# Editing an antibody against Buchnera phosphopantetheine adenylyltransferase

Phosphopantetheine adenylyltransferase is an enzyme of coenzyme A biosynthesis, and the version targeted here came from Buchnera aphidicola subsp. Acyrthosiphon pisum. The site lay mainly along its C-terminal helix and tail, together with nearby loops.

Target sequence: MNKTAIYPGTFDPITYGHLDIITRATKIFDSITIAISNNFTKKPIFNLKERIELTRKVTLHLKNVKKILGFNDLLANLAKKEKANILIRGVRTIFDFDYEIKLAAINKQIYPDLDSIFLLSSKEVSFISSSFVKEIAKYKGDIKPYLPKEAHSALLRKLNNDSIK

Starting antibody Fv: VH: EVQLQQSGPELVQPGASVKISCKTSGYTFDDLVYHWVKQSHGKSLEWIGGIKLDKGSTSYKQSFKDKATLTVDKSSSTAYMELNSLTSEDSAVYYCATNYFAYWGQGTLVTVSA VL: DILLTQSPAILSVSPGERVSFSCRASQSIGVYLHWFQQRINGSPRLLIEYAYYSESGIPSRFSGSGSGTDFTLTINSVESEDIADYYCQQTYSKTWTFGSGTKLEIK

Predicted starting complex, target first:
Amino acid sequence: MNKTAIYPGTFDPITYGHLDIITRATKIFDSITIAISNNFTKKPIFNLKERIELTRKVTLHLKNVKKILGFNDLLANLAKKEKANILIRGVRTIFDFDYEIKLAAINKQIYPDLDSIFLLSSKEVSFISSSFVKEIAKYKGDIKPYLPKEAHSALLRKLNNDSIK
Amino acid sequence: EVQLQQSGPELVQPGASVKISCKTSGYTFDDLVYHWVKQSHGKSLEWIGGIKLDKGSTSYKQSFKDKATLTVDKSSSTAYMELNSLTSEDSAVYYCATNYFAYWGQGTLVTVSA
Amino acid sequence: DILLTQSPAILSVSPGERVSFSCRASQSIGVYLHWFQQRINGSPRLLIEYAYYSESGIPSRFSGSGSGTDFTLTINSVESEDIADYYCQQTYSKTWTFGSGTKLEIK
């Protein structure tokens, strides 16, 4: 059975935590769509176009990543439109899992052919979030261990430009 | 590609003022910043200050605060630097550059003498 | 202000040789150090940003290294078109500064 999987997130920017999940997903699925949320309430540091381009550059070496797109809709509706049956979710802790189970139930009610699959980050990158990395970078801390090259340079540029008032 | 076109060379007398322009075309930056850099003959580069196109916010090197005034015209994507009370020490090539110094203008030669 | 000291002032090398440019900061600047090339009668050109990330279109013979106070730009096999002045720049502080430059000559 050849199924299309969607990995949704904000990716502001893409981190090694995200890349770990994507890489694990390529070992399971032949076709992965990375879906980037265009939700203004998160107030991302990168606009949607920037986040798509960074994600594309970082995942060029992953042949199973077939599409990178932006969306502003319910995940279940996006999955239906893309004719995808699998929604990939990254889980860092058991605490996250309670929320994700409820969301998966709602998504399946909207789109019955959709299943949610939960992937655990490796312990080396499980703590990495875009918010954590941005906080370190705000104080000029070393973020090289947390971001792929393209995302690292882009974040430094973004924050350095913002230092002119 | 991004291009910065600066105004032409200036020959001015001591005590005068000069206004240099820097017009940007083809840029893709969301929050465009213009930086101005001085290069005296045979010397290194010296940052003068920067200005944001969107809000006109400025930052100056302390030694240039009373020498240079940076302004922008948002509608034409043009930055300006005015140098006042010119002396021979102000004779130099002046560059504008964008965010991250990724793109530079061609330079404007200012010569202060009789 | 953060002082950037470049050494030596002049490097004279033969084509195909490996050459290294040194930049030392008066205080730690993390990786907020950038390298520029300026050919005769030309504008500065960004080569390396944030110590070691090459700009698009820069030949692979150029590389950067270092963090903190000591930084190096390396050309692993010098070509005749590399004749230029080379400058480092820091963007760690709010007042951005450039080094004094190193002139590369080819013999």

Antibody residues carry a VH or VL label and are numbered sequentially along each chain; unlabelled residues belong to the target. All structures and outcomes here were computed, not measured.

The starting Fv lay against the helix from K149 to N161, with VL facing K140 and K144 and VH reaching the tail at I164 and K165. Each variant was compared with the parent sequence, meaning the best design up to that point.

1. VH Y100D + VL T91Q changed both third CDR loops. VH Y100 had rested against R157, while VL T91 had hydrogen-bonded to N160 through both side chain and backbone. With these edits in the sequence, predicted affinity was much lower. VH D100 still touched R157 but formed no salt bridge, and VL Q91 kept only the side-chain bond. VL Y32 lost N160, and VH K52 lost its bond to the I164 backbone. A disturbed fit around N160 may have contributed.

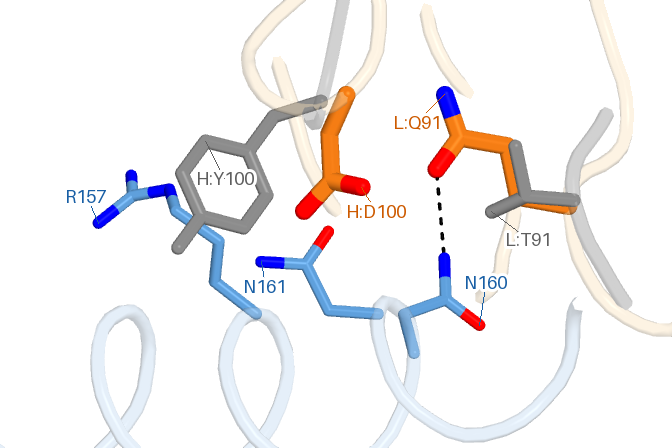
VH Y100D + VL T91Q beside R157, N160 and N161, with old side chains in gray, new ones in orange and target residues in blue. In every panel, a dashed line is a polar contact in that particular model; only those that persist from model to model count as bonds in the text.

2. VH T58P + VL Y32K replaced a CDR-H2 threonine that grazed K165 and a CDR-L1 tyrosine that lay against K140, L156 and N160. Predicted binding trailed far behind that of the parent sequence. The variant could not be placed on the target with confidence. A lysine near K140 might be repelled, and proline might distort CDR-H2.

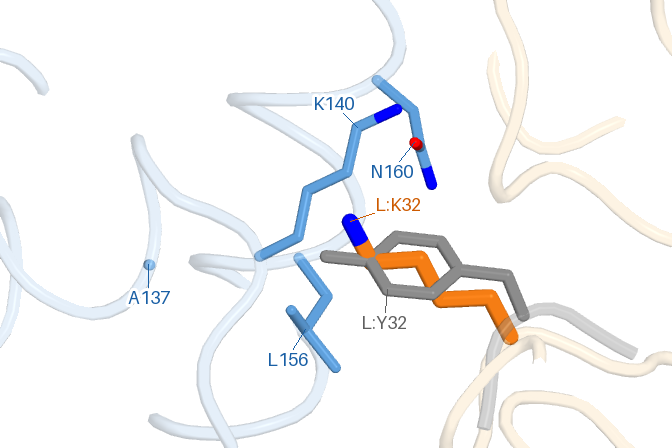
VL Y32K with target residues A137, K140, L156 and N160.

3. VH D30N + VL Y50V altered a CDR-H1 aspartate that brushed N47 and a CDR-L2 tyrosine that covered L156 and R157 while hydrogen-bonding to the L156 backbone. The antibody was predicted to hold on far more loosely, and no reliable complex emerged. Valine lacks both the reach and the hydroxyl of tyrosine, making it the likelier cause.

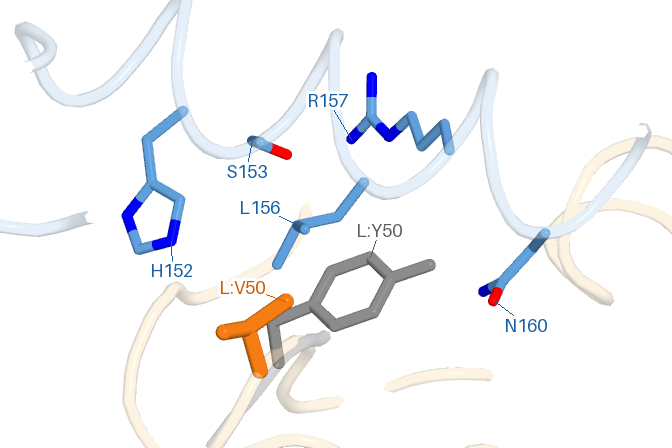
VL Y50V with H152, S153, L156, R157 and N160.

4. VL Y32G + VL Y92R swapped the tyrosines flanking K140. VL Y32 had also touched L156 and N160, and VL Y92, in CDR-L3, had bonded to K140 through its backbone. Modelled binding worsened sharply, and the orientation was uncertain. Aromatic rings suit the long hydrocarbon stem of lysine, so removing both and adding positive charge plausibly left K140 without a partner.

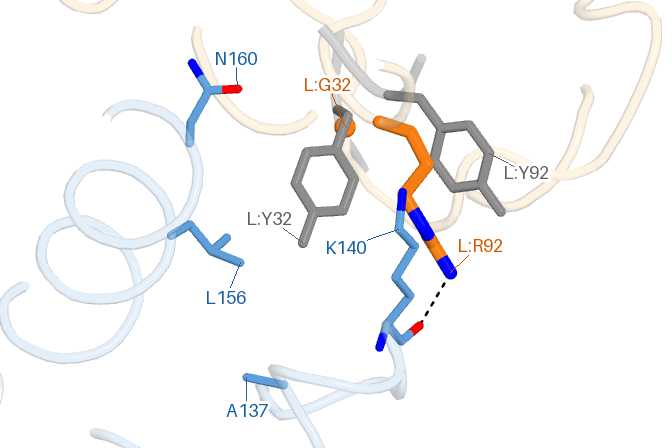
VL Y92R + VL Y32G with A137, K140, L156 and N160.

5. VH A102L + VL Y32R + VL E49I + VL Y52H touched several regions. VH A102 had no lasting target contact, VL Y32 lay by K140, L156 and N160, the framework residue VL E49 formed a salt bridge with R157, and VL Y52 leaned on K144. Per the model, binding moved steeply downward, with no trustworthy arrangement to inspect. Removing an acid and adding a base probably suited this positively charged surface poorly.

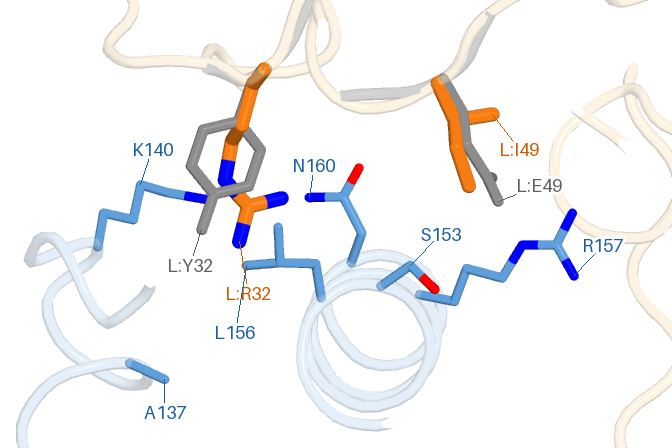
VL Y32R + VL E49I, laid onto the earlier design's pose, with A137, K140, S153, L156, R157 and N160.

6. VH S57K + VH Y100P + VL Y52D + VL Y53Q replaced residues touching K165, R157, K144 and the start of the helix, respectively. There, VL Y53 had covered K149, H152 and S153 and hydrogen-bonded to H152. Predicted affinity was lower. VL D52 gained a salt bridge with K144 and VH P100 still met R157, but VL Q53 kept only K149, VH K57 left K165, and VL T91 lost its backbone bond to N160. The new charge pair apparently could not offset these losses.

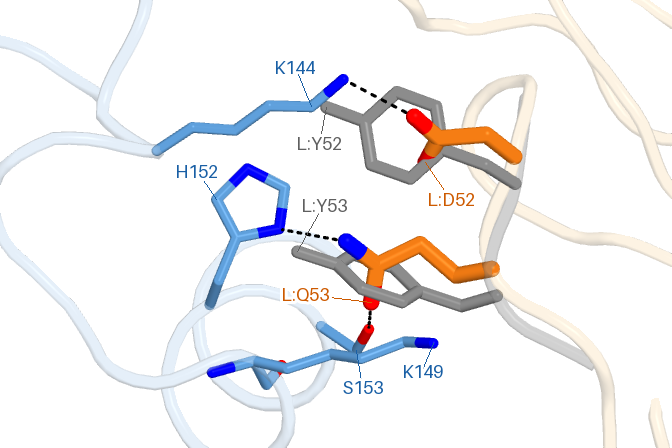
VL Y53Q + VL Y52D with K144, K149, H152 and S153.

7. VH F29P + VL G30K + VL Y53L + VL K94L changed three residues without steady target contacts, plus VL Y53 on K149, H152 and S153. Predicted binding surpassed that of the parent sequence, and all four edits were carried forward. VL K30 reached K140 and bonded to its backbone, VL L53 sat on H152 and S153, and VL L94 met S163. VH P29 stayed clear of the target, while VH V33 and VH S57 gained contacts with the tail. The broader footprint may explain the gain, though no single edit could be credited.

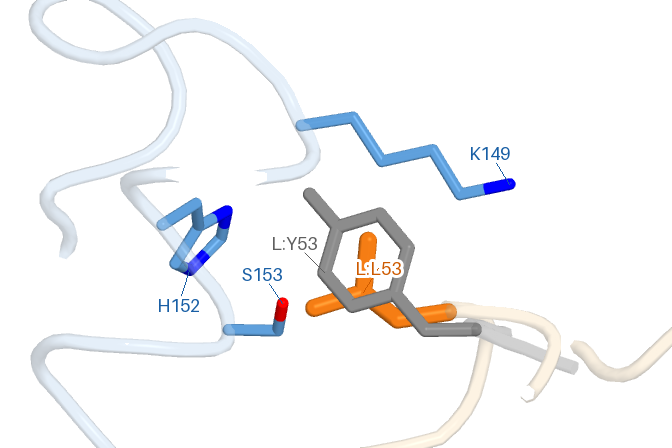
VL Y53L with K149, H152 and S153.

8. VH Y100D + VL L53D put aspartates where a tyrosine had touched R157 and a leucine had covered H152 and S153. The antibody was expected to grip more loosely than the parent sequence. VL D53 hydrogen-bonded to H152 and S153, but VH D100 again made no salt bridge with R157, and VH V33 and VH N99 lost packing on I164 and N161. The new bonds may not have repaid the cost of pulling charged groups out of water.

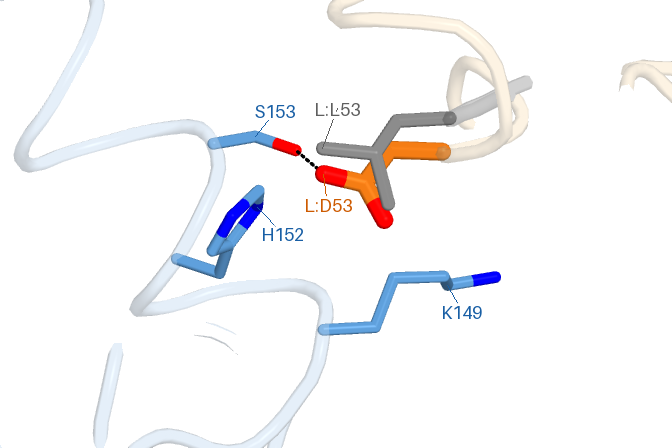
VL L53D with K149, H152 and S153.

9. VH I51F + VH Y100A enlarged a CDR-H2 residue that skimmed I164 and shrank the one against R157. Predicted binding improved, and this became the parent sequence. VH A100 still touched R157, whereas VH F51 made no steady contact. VH Y27 gained a bond to N47, VL E49 bonded to S153 and VH D31 met K158, although some contacts with N161 and I164 disappeared. The edited residues' own contacts did not explain the gain; a small repositioning might.

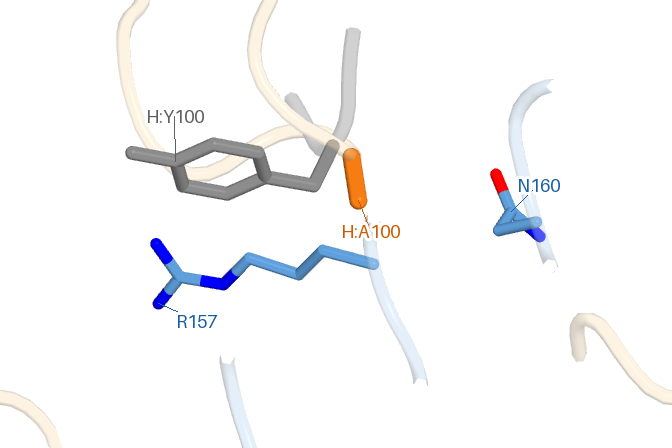
VH Y100A with R157 and N160.

10. VL E49I + VL Y50F removed polar groups from neighbouring residues. VL E49 had bonded to S153 and paired with R157, and VL Y50 had lain on L156 and bonded to its backbone. In the model, binding moved downward. VL I49 only grazed its former partners, while VL F50 packed on L156 and N160 without a hydrogen bond. Greasy contact seemed a poor substitute for these polar links.

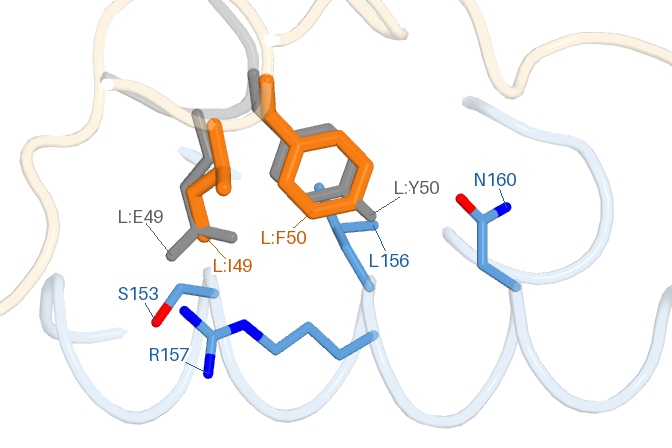
VL Y50F + VL E49I with S153, L156, R157 and N160.

11. VH L32F + VH T58R + VL Y50D + VL W96F changed residues that brushed N161 and I164, the tyrosine bonded to the L156 backbone, and a CDR-L3 tryptophan on S163. Computed affinity was lower. Both VH positions remained marginal, and VL F96 touched N160 and S163. VL D50 still met L156 but bonded to H152 instead. Losing the backbone bond was a plausible cause, since valine and phenylalanine could not supply it either.

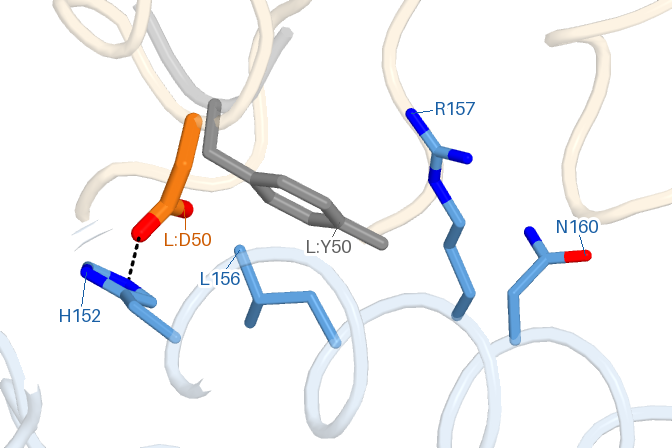
VL Y50D with H152, L156, R157 and N160.

12. VH L32E + VH A100F replaced a CDR-H1 leucine at the edge of N161 and the alanine against R157. Predicted binding surpassed that of the parent sequence, and both edits were kept. VH E32 remained peripheral, but VH F100 spanned R157, N160 and N161. VH H35 engaged N161 and I164, and VH N99 bonded to R157, while VH D31 lost its backbone bond to N161. The ring probably filled space along the helix. Size alone was no explanation, as the original tyrosine had packed only on R157.

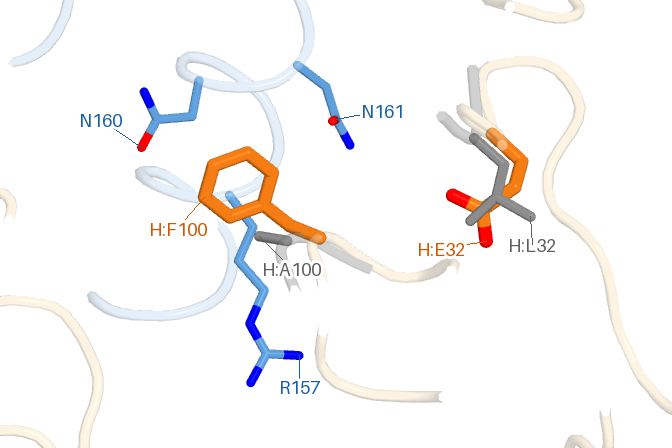
VH A100F + VH L32E with R157, N160 and N161.

13. VH N99G + VL E55L removed a CDR-H3 hydrogen bond and a CDR-L2 salt bridge, both to R157. The antibody was predicted to hold on about as tightly as the parent sequence, which was retained. Both new residues made only glancing contact with R157. Perhaps VL E49 and VH F100 were sufficient partners for the arginine.

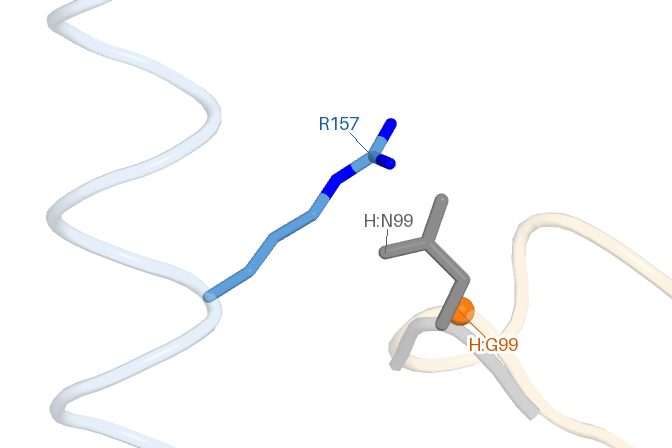
VH N99G with R157.

14. VH Y27Q + VH N99Q changed a CDR-H1 tyrosine that bonded to N47 and rested on K49, along with the asparagine bonded to R157. Predicted binding held, and neither edit was kept. VH Q27 hydrogen-bonded to K49 instead, and VH Q99 scarcely reached R157. This again suggested that the VH N99 bond was dispensable.

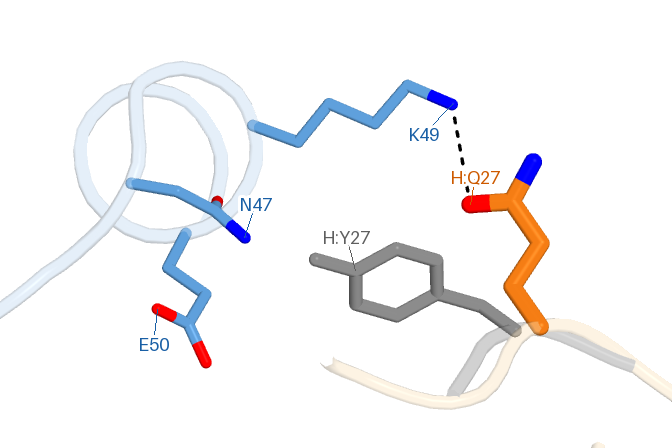
VH Y27Q with N47, K49 and E50.

15. VL Y32F + VL H34L altered CDR-L1, where the tyrosine had packed on K140 and N160 and the histidine had grazed N160. Per the model, binding moved downward. VL F32 kept only K140, and VL L34 had no steady contact. VL Y50 and the VL T91 backbone also lost N160, and VH N99 lost its bond to R157. The hydroxyl or the histidine may have helped organize the polar pocket around N160.

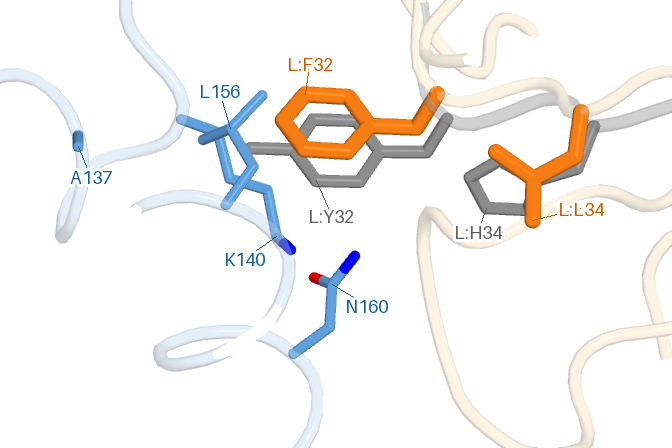
VL Y32F + VL H34L with A137, K140, L156 and N160.

The best design was variant 12, with a confidently modelled interface and predicted binding far better than at the start. Overall it carried VH F29P + VH L32E + VH I51F + VH Y100F + VL G30K + VL Y53L + VL K94L.

Final sequence: VH: EVQLQQSGPELVQPGASVKISCKTSGYTPDDEVYHWVKQSHGKSLEWIGGFKLDKGSTSYKQSFKDKATLTVDKSSSTAYMELNSLTSEDSAVYYCATNFFAYWGQGTLVTVSA VL: DILLTQSPAILSVSPGERVSFSCRASQSIKVYLHWFQQRINGSPRLLIEYAYLSESGIPSRFSGSGSGTDFTLTINSVESEDIADYYCQQTYSLTWTFGSGTKLEIK

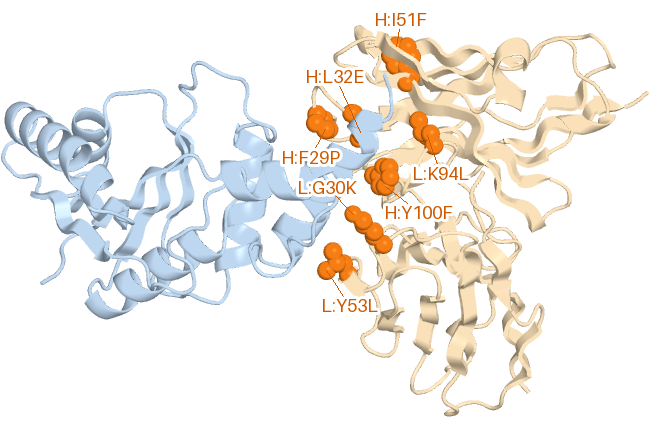
The whole final complex, with the target in pale blue, the antibody in pale orange and side chains that differ from the start as orange spheres.

So what did this target want? Edits always came in groups, so preferences at single positions remain inferences. The predictions favored a core built around L156, R157 and N160: tyrosine at VL 50 to bond to the helix backbone, glutamate at VL 49 for R157 and S153, threonine at VL 91 for N160, and phenylalanine at VH 100 lying along the helix. Around K140, they favored tyrosines at VL 32 and VL 92, with a lysine at VL 30 reaching the target backbone. Leucines suited VL 53 on the helix and VL 94 by S163, while VH V33, VH H35 and VH K52 cradled I164.

VH 27, VH 99 and VL 55 appeared more forgiving. The predictions argued against replacing VL Y32 or VL Y50, even with phenylalanine, against making VL 49 hydrophobic, and against adding aspartate at VH 100 or VL 53 merely because the target surface is basic.